Interviewer: What surface of the target does this antibody Fv cover?

Designer: A patch of helices, loops and a little strand on MoaD, a molybdenum cofactor biosynthesis protein from Desulfovibrionaceae. All structures and outcomes here are computed, with no experimental confirmation.

Interviewer: The target sequence is: MSDTVTIRALATLAPYAPPGGVASVGPGETAGELADRLGIEGEALGAVLVNGNPATLETPLSPGDVVSFVPPITGG

The starting binder, our first baseline, is: VH: QVQLVQSGAEVKKPGASVKVSCKAFGYTFTDYLIHWVRQAPGQGLEWVGWITPSGGVTRYAQKFQGRVTMTRDTSISTAYMELSRLRSDDTAVYYCARPISLPYPRVVAYWGQGTMVTVSS VL: DIQMTQSPSSVSASVGDRVTIACQASQSVSNKLNWYQQRPGKAPQLLIYKASTLASGVPSRFSGSGSGTDFTLTINSLQPEDFATYYCQQVYSGSPTFGGGTKLEIK

Predicted complex (target, then binder):
């Protein structure tokens, strides 16, 4: 139960980060599922990085991962 | 072992405000959203809103927008719901609830015992 | 908001009967549908989520089916403890809305 990931919620997403920037991660939990339980809705999220690498909402997470949530670049 | 313990029953006059507390036990409070659901006597369940683990974001049902405020205090593992400008049709049992597990934030499974709020003149 | 309509609003049945409760959404909710049981004077208890997944500890006589707009809760071989009110809830989009409930009474 103490398996955790580090969360970096950038810019407009900063209010979604838990205290201390750390959250538990469930077995096989994806980046999209993590975003959802933090309250980040699809329109607010532009990109996800896992350990500095581009990822998708379907990317499974592992304990020790650093997950970055990046807001969209406005294009319209 | 997960337990949510709510504050006691309240009797209020129309126009007043009420603040219900929900103290969490047996889990990492900051991992989960807290939902609030109410039930008027003899009526069905009605979702009021939720607050994120950070406490920085809330979502409320449209009918409560502008009258409800949800907060949380991580130092004492307690969530709060405050409803203002009370009217008689706000009379209900108010429940706090926690999701079943991390991947299912909208599937609540652990409920507080409920707090009866009675609004009468 | 997505509206959830339950039918029937009440049903009388005997121990051992098979009962079916329907829930209809005003638009598709995929499989994002929960079922709750509420005994008088108690908080609701989760029975089923994702339309058909039984929550831990729920007896196998309960089953859920459906997707999209039409959902069914089935209770096989009713037991005395099953006489309660049942609610569906969509958790697909917007406010997670509940159905109006179905009261299951002993005949």
């Amino acid at each position: 139960m103490s398996d955790t990931v580090t969360i970096r919620a950038l810019a407009t997403l900063a209010p979604y980060a838990p205290p201390g920037g750390v959250a538990s991660v469930g077995p096989g939990e994806t980046a999209g599922e993590l975003a959802d339980r933090l309250g980040i809705e699809g329109e607010a999220l532009g990109a996800v990085l896992v350990n500095g690498n581009p990822a998708t909402l379907e990317t499974p997470l592992s304990p020790g991962d650093v997950v970055s949530f990046v807001p969209p670049i406005t294009g319209g | 072992q997960v337990q949510l313990v709510q504050s006691g029953a309240e009797v209020k006059k129309p126009g007043a405000s009420v603040k219900v507390s929900c103290k969490a036990f047996g889990y990492t409070f900051t991992d989960y959203l807290i939902h609030w659901v109410r039930q008027a006597p003899g009526q069905g369940l009605e979702w009021v809103g939720w607050i994120t683990p950070s406490g920085g974001v809330t979502r409320y049902a449209q009918k409560f927008q502008g009258r409800v405020t949800m907060t949380r205090d991580t130092s004492i593992s307690t969530a709060y719901m405050e409803l203002s400008r009370l009217r008689s049709d706000d009379t209900a049992v108010y429940y706090c609830a926690r999701p079943i597990s991390l991947p299912y934030p909208r599937v609540v499974a652990y409920w507080g015992q409920g707090t009866m709020v009675t609004v009468s003149s | 908001d997505i509206q959830m309509t339950q039918s029937p609003s009440s049903v009388s049945a005997s121990v051992g009967d098979r009962v079916t409760i329907a829930c209809q959404a005003s638009q598709s909710v995929s499989n994002k549908l929960n079922w709750y049981q509420q005994r008088p004077g108690k908080a609701p208890q989760l029975l089923i989520y994702k339309a058909s997944t039984l929550a831990s500890g729920v007896p196998s006589r309960f089953s859920g089916s459906g997707s999209g707009t039409d959902f069914t809760l089935t209770i096989n071989s009713l037991q005395p403890e099953d006489f309660a009110t049942y609610y569906c809830q969509q958790v697909y989009s917007g406010s997670p809305t509940f159905g109006g409930g179905t009261k299951l009474e002993i005949k």

Numbering runs sequentially along each chain. VH Asp31 hydrogen-bonds to target Ser24 and, through its backbone, Arg37. Would swapping aspartate 31 to serine tighten or loosen the grip?

Designer: Loosen it sharply, the prediction says, with no reliable pose. Serine may be too short to keep the Ser24 bonds.

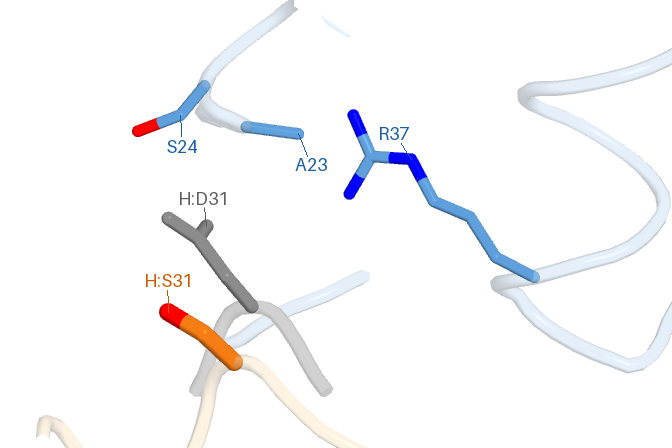
VH aspartate 31 to serine near Ser24 and Arg37, with the old side chain gray, the new one orange and target residues blue. Each close-up shows one of several predicted models, with close polar atoms joined by dashes; the description keeps to bonds found in a majority of the models.

Interviewer: VH Arg106 forms a salt bridge with target Asp36. Is binding better with arginine 106 to leucine plus VH aspartate 31 to serine?

Designer: No, it is predicted to be far worse, and the placement is uncertain. The serine is already damaging alone, so leucine's share is unknown.

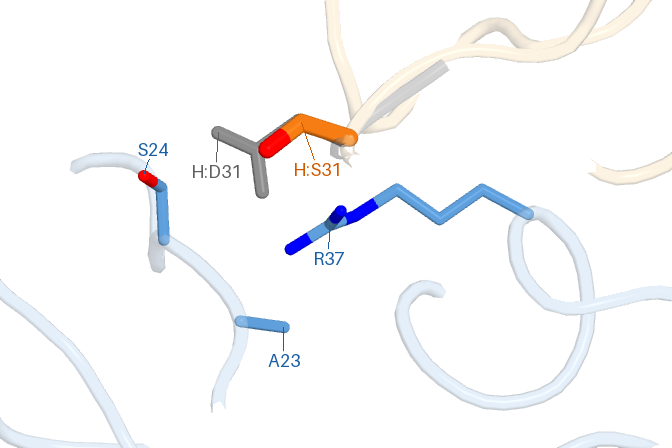
VH aspartate 31 to serine, overlaid on the baseline pose near target Ser24 and Arg37.

Interviewer: VH Trp50 grazes target Gly39. Claim: tryptophan 50 to asparagine, with VH arginine 106 to asparagine, binds about as well as the baseline. True or false?

Designer: False; modelled binding is much weaker, with no dependable pose. Losing the charge opposite target Asp36 may contribute.

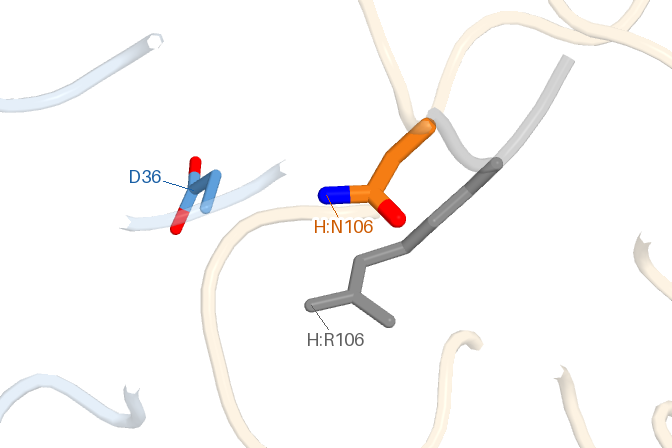
VH arginine 106 to asparagine beside target Asp36.

Interviewer: VH Thr52 brushes target Leu38 and Gly39, while VH Leu102 rests against Ser24 and Arg37. Do threonine 52 to leucine and leucine 102 to tyrosine make the binder stickier?

Designer: No, far less sticky in the prediction. No clear pose emerges, and this trial cannot separate the swaps.

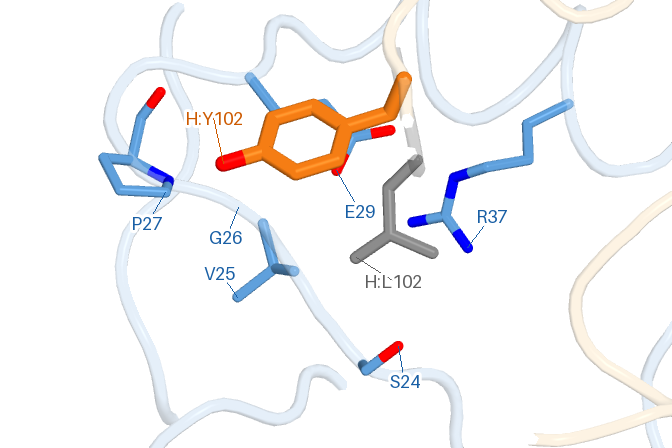
VH leucine 102 to tyrosine near target Ser24, Gly26 and Arg37.

Interviewer: VH Val57 lies against target Pro15 and Tyr16. Would valine 57 to asparagine tighten or loosen the grip?

Designer: Loosen it, as computed. The pose is uncertain, but a polar amide probably suits those rings less than valine does.

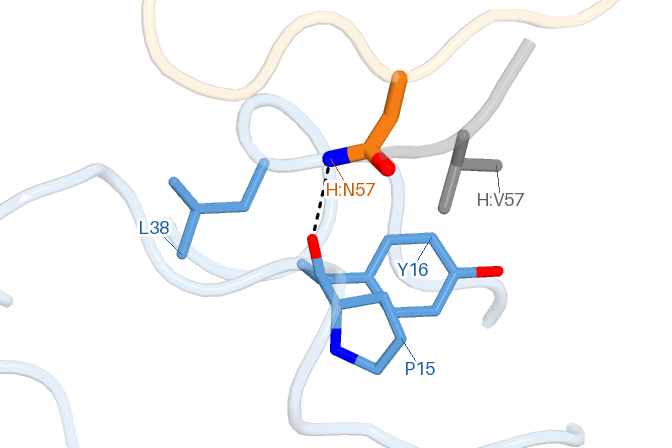
VH valine 57 to asparagine near target Pro15, Tyr16 and Leu38.

Interviewer: VH Pro105 contacts target Asp36 and shares Arg37 with VH Leu102. Is binding better with leucine 102 to glutamine and proline 105 to asparagine?

Designer: No, predicted binding is far worse, without a trustworthy pose. Nonpolar contact around target Arg37 may matter, though neither swap is isolated.

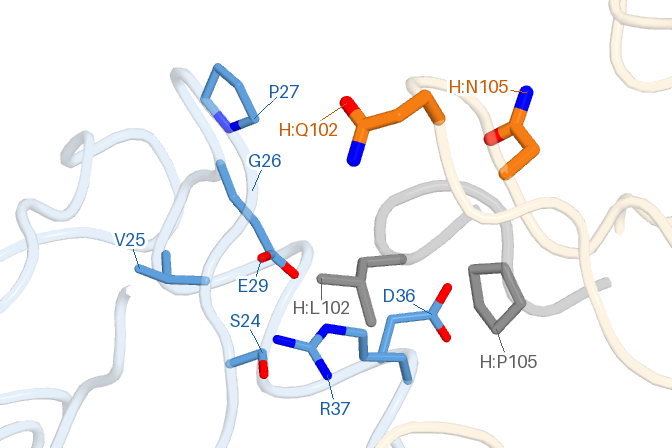
VH leucine 102 to glutamine and proline 105 to asparagine, overlaid on the baseline pose near target Ser24, Asp36 and Arg37.

Interviewer: Claim: VH leucine 102 to threonine alone, facing target Ser24 and Arg37, leaves binding about equal. True or false?

Designer: False; expected binding drops steeply, and the pose is unresolved. Threonine plausibly lacks leucine's nonpolar reach.

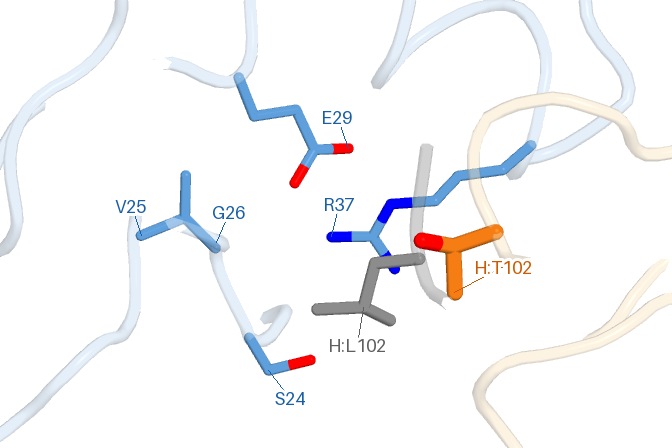
VH leucine 102 to threonine near target Ser24, Val25 and Arg37.

Interviewer: Take VH valine 57 to leucine, by target Pro15 and Tyr16, with VH arginine 106 to tyrosine, by Asp36. Tighter or looser?

Designer: Much looser, by prediction, with no convincing placement. Every variant lacking VH Arg106 fares badly, but each carries a second swap, so the salt bridge's value remains an inference.

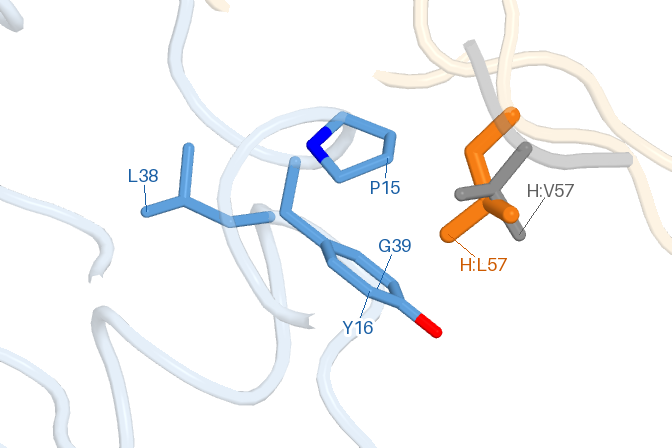
VH valine 57 to leucine, overlaid on the baseline pose near target Pro15 and Tyr16.

Interviewer: The baseline is still the start, where VH Leu33 leans on target Arg37 and VH Thr52 skims Leu38 and Gly39. Is binding better with leucine 33 to glutamine and threonine 52 to leucine?

Designer: Yes, far better in the prediction, and both enter the baseline. VH Gln33 hydrogen-bonds to the target's Arg37 backbone, and VH Leu52 settles against Leu38. Satisfying a backbone group while covering a nonpolar neighbor probably helps, though neither swap earns sole credit.

Elsewhere, VH Trp50 now presses on target Gly39, VH Arg59 bonds to that glycine's backbone, and VH Pro103 meets target Glu29. VH Asp31 and Ser54 lose their bonds to the target backbone at Ser24 and Pro15, respectively.

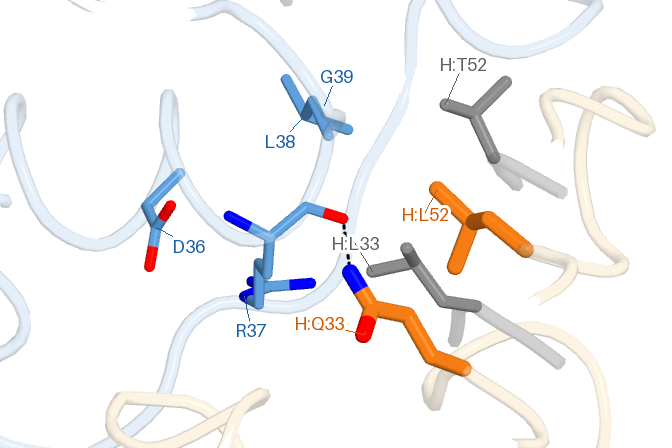
VH leucine 33 to glutamine and threonine 52 to leucine near target Arg37, Leu38 and Gly39.

Interviewer: VH Ser54 now hardly reaches target Pro18 and Pro19. Claim: serine 54 to glutamate, with VH leucine 52 to valine at the Leu38 contact, matches the baseline. True or false?

Designer: False; computed binding is far worse. VH Val52 still meets Leu38 and VH Glu54 lies against both prolines, but VH Arg59 loses its Gly39 bond. A smaller nonpolar group or a charge beside the prolines could be responsible.

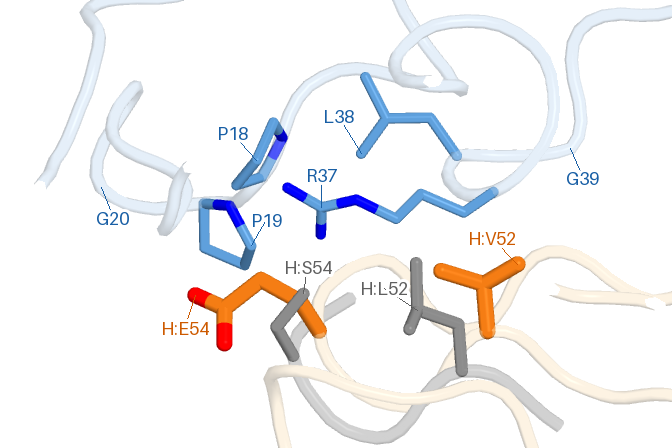
VH serine 54 to glutamate and leucine 52 to valine near target Pro18, Pro19 and Leu38.

Interviewer: VH Pro103 touches target Glu29 and Glu33. Does proline 103 to threonine make the binder stickier?

Designer: No, much less sticky, as modelled. Threonine keeps only Glu29, and VH Pro105 loses target Asp36, suggesting that the binder's loop shifts.

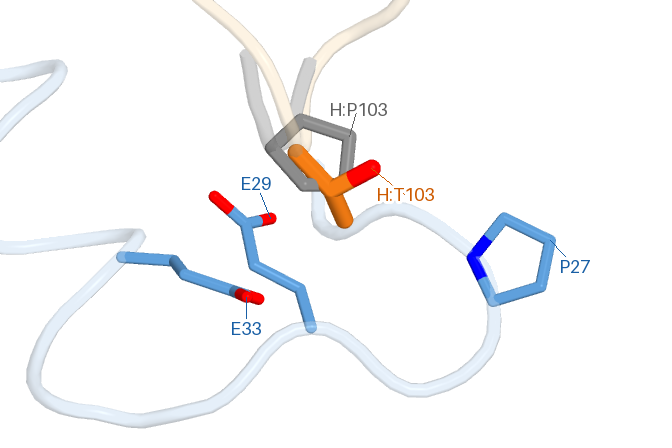
VH proline 103 to threonine near target Glu29 and Glu33.

Interviewer: VH Pro105 sits against target Asp36 and Arg37. Would proline 105 to threonine tighten or loosen the grip?

Designer: Tighten it, according to the prediction, so it joins the baseline. Threonine retains only the Arg37 contact, which doesn't explain the gain.

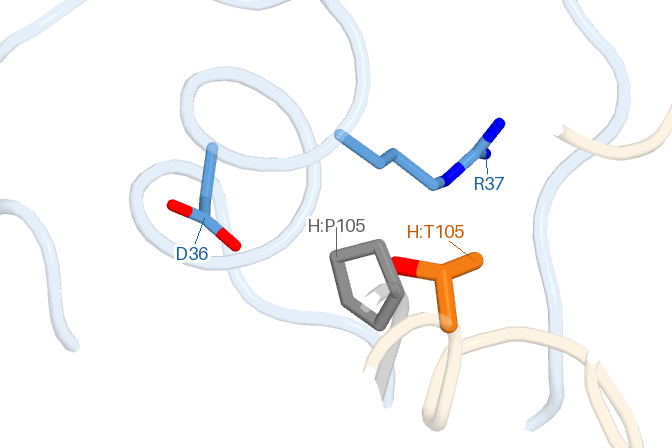
VH proline 105 to threonine beside target Asp36 and Arg37.

Interviewer: Back at the contact with target Glu29 and Glu33, is binding better with VH proline 103 to lysine?

Designer: Yes, predicted binding is better, and the baseline takes the lysine. It touches both glutamates and target Gly28, bonds to the Gly28 backbone and forms a salt bridge with Glu33. A long, positive side chain likely suits this acidic patch as threonine cannot. VH Leu102 also gains target Gly26 and a backbone hydrogen bond to Arg37, while VH Thr105 picks up Asp36.

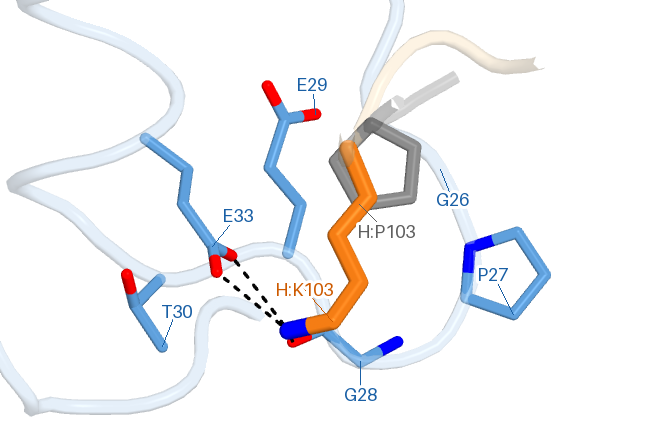
VH proline 103 to lysine near target Gly28, Glu29 and Glu33.

Interviewer: VH Leu102 now spans target Ser24, Val25, Gly26 and Arg37. Claim: leucine 102 to tyrosine alone changes little. True or false?

Designer: False; modelled binding falls a long way, leaving no credible pose. With threonine also faring poorly, the site seems to favor leucine's size and shape.

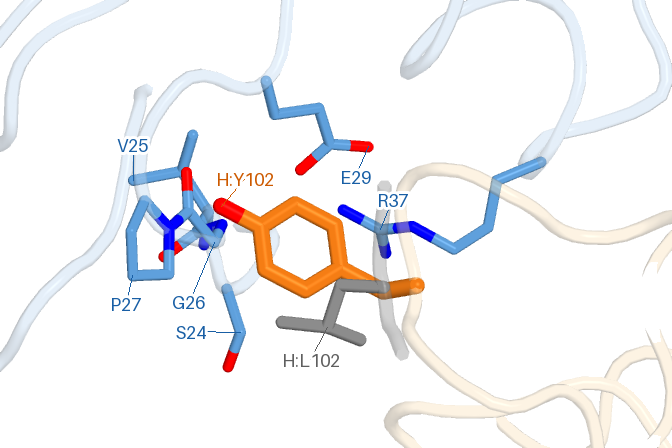
VH leucine 102 to tyrosine, overlaid on the baseline pose near target Ser24, Gly26 and Arg37.

Interviewer: VH Asp31 still bonds to target Ser24 and Arg37. Does aspartate 31 to proline make the binder stickier?

Designer: No, it is expected to be far less sticky, and its placement is doubtful. Proline's side chain cannot hydrogen-bond and may distort the loop.

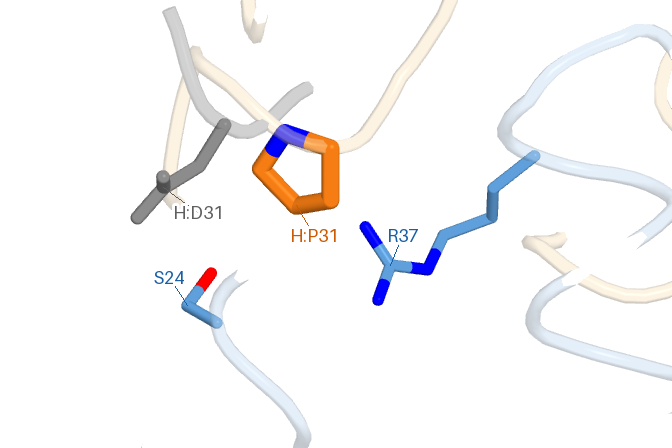
VH aspartate 31 to proline beside target Ser24 and Arg37.

Interviewer: Would VH serine 54 to tryptophan, at the faint contact with target Pro18 and Pro19, tighten or loosen the grip?

Designer: Loosen it greatly, in the prediction. No firm pose results; perhaps the ring lacks room.

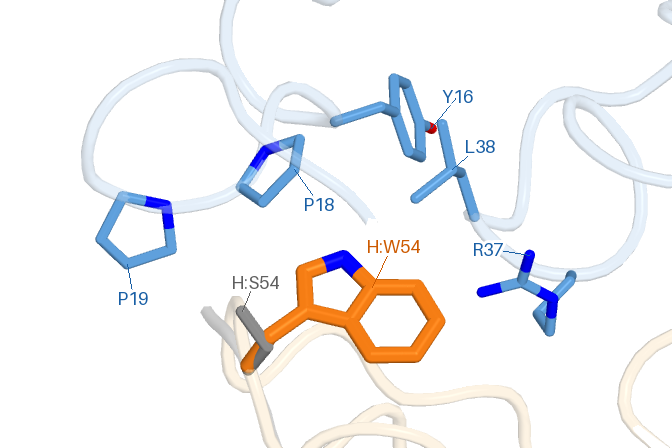
VH serine 54 to tryptophan, overlaid on the baseline pose near target Tyr16, Pro18 and Pro19.

Interviewer: Is binding better with VH serine 54 to tyrosine, beside the same prolines?

Designer: No, far worse as computed, again without a reliable pose. Crowding would fit all three larger replacements, though glutamate comes with another swap.

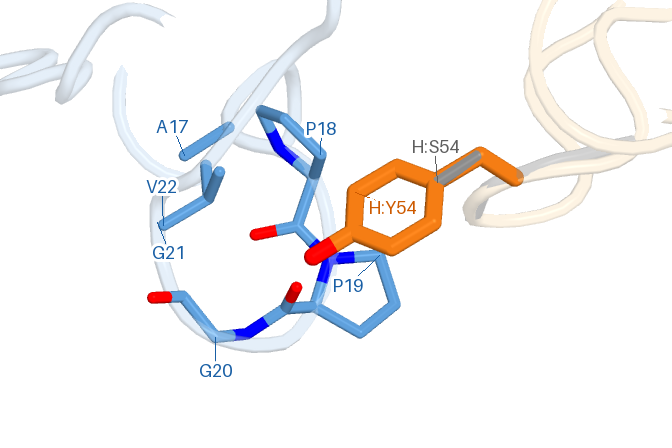
VH serine 54 to tyrosine, overlaid on the baseline pose near target Pro18, Pro19 and Gly20.

Interviewer: Which design ranks best overall?

Designer: The one carrying VH Gln33, Leu52, Lys103 and Thr105, with VL unchanged. It has a confidently modelled interface and is predicted to bind far better than the start.

Its sequence is: VH: QVQLVQSGAEVKKPGASVKVSCKAFGYTFTDYQIHWVRQAPGQGLEWVGWILPSGGVTRYAQKFQGRVTMTRDTSISTAYMELSRLRSDDTAVYYCARPISLKYTRVVAYWGQGTMVTVSS VL: DIQMTQSPSSVSASVGDRVTIACQASQSVSNKLNWYQQRPGKAPQLLIYKASTLASGVPSRFSGSGSGTDFTLTINSLQPEDFATYYCQQVYSGSPTFGGGTKLEIK

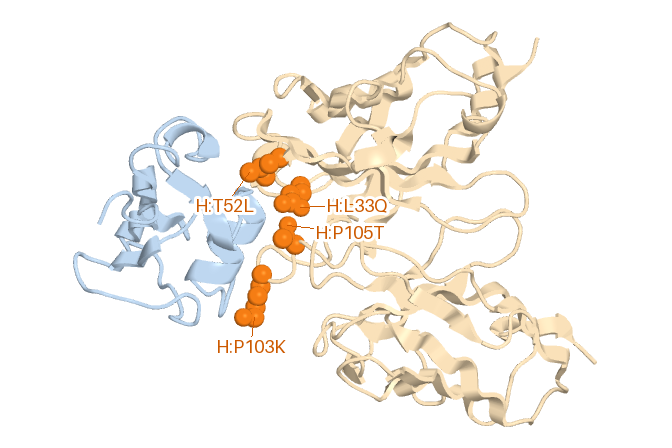
The whole final complex, with the target pale blue, the binder pale orange and side chains that differ from the start as orange spheres.

Interviewer: What does this target want from a binder?

Designer: The predictions favor surrounding target Arg37, Leu38 and Gly39 with VH residues: hydrogen-bonding glutamine at 33, tryptophan at 50, and leucines at 52 and 102. They favor positive partners for the target's acids, with VH Lys103 at Glu33 and, less directly supported, VH Arg106 at Asp36 and VH Arg59 at Glu41. They also prefer VH Asp31 bonding to target Ser24, nonpolar VH Val57 against Tyr16, and threonine over proline at VH 105.

On VH, they disfavor serine or proline at 31, bulk at 54, asparagine at 57, threonine or tyrosine at 102, and threonine at 103.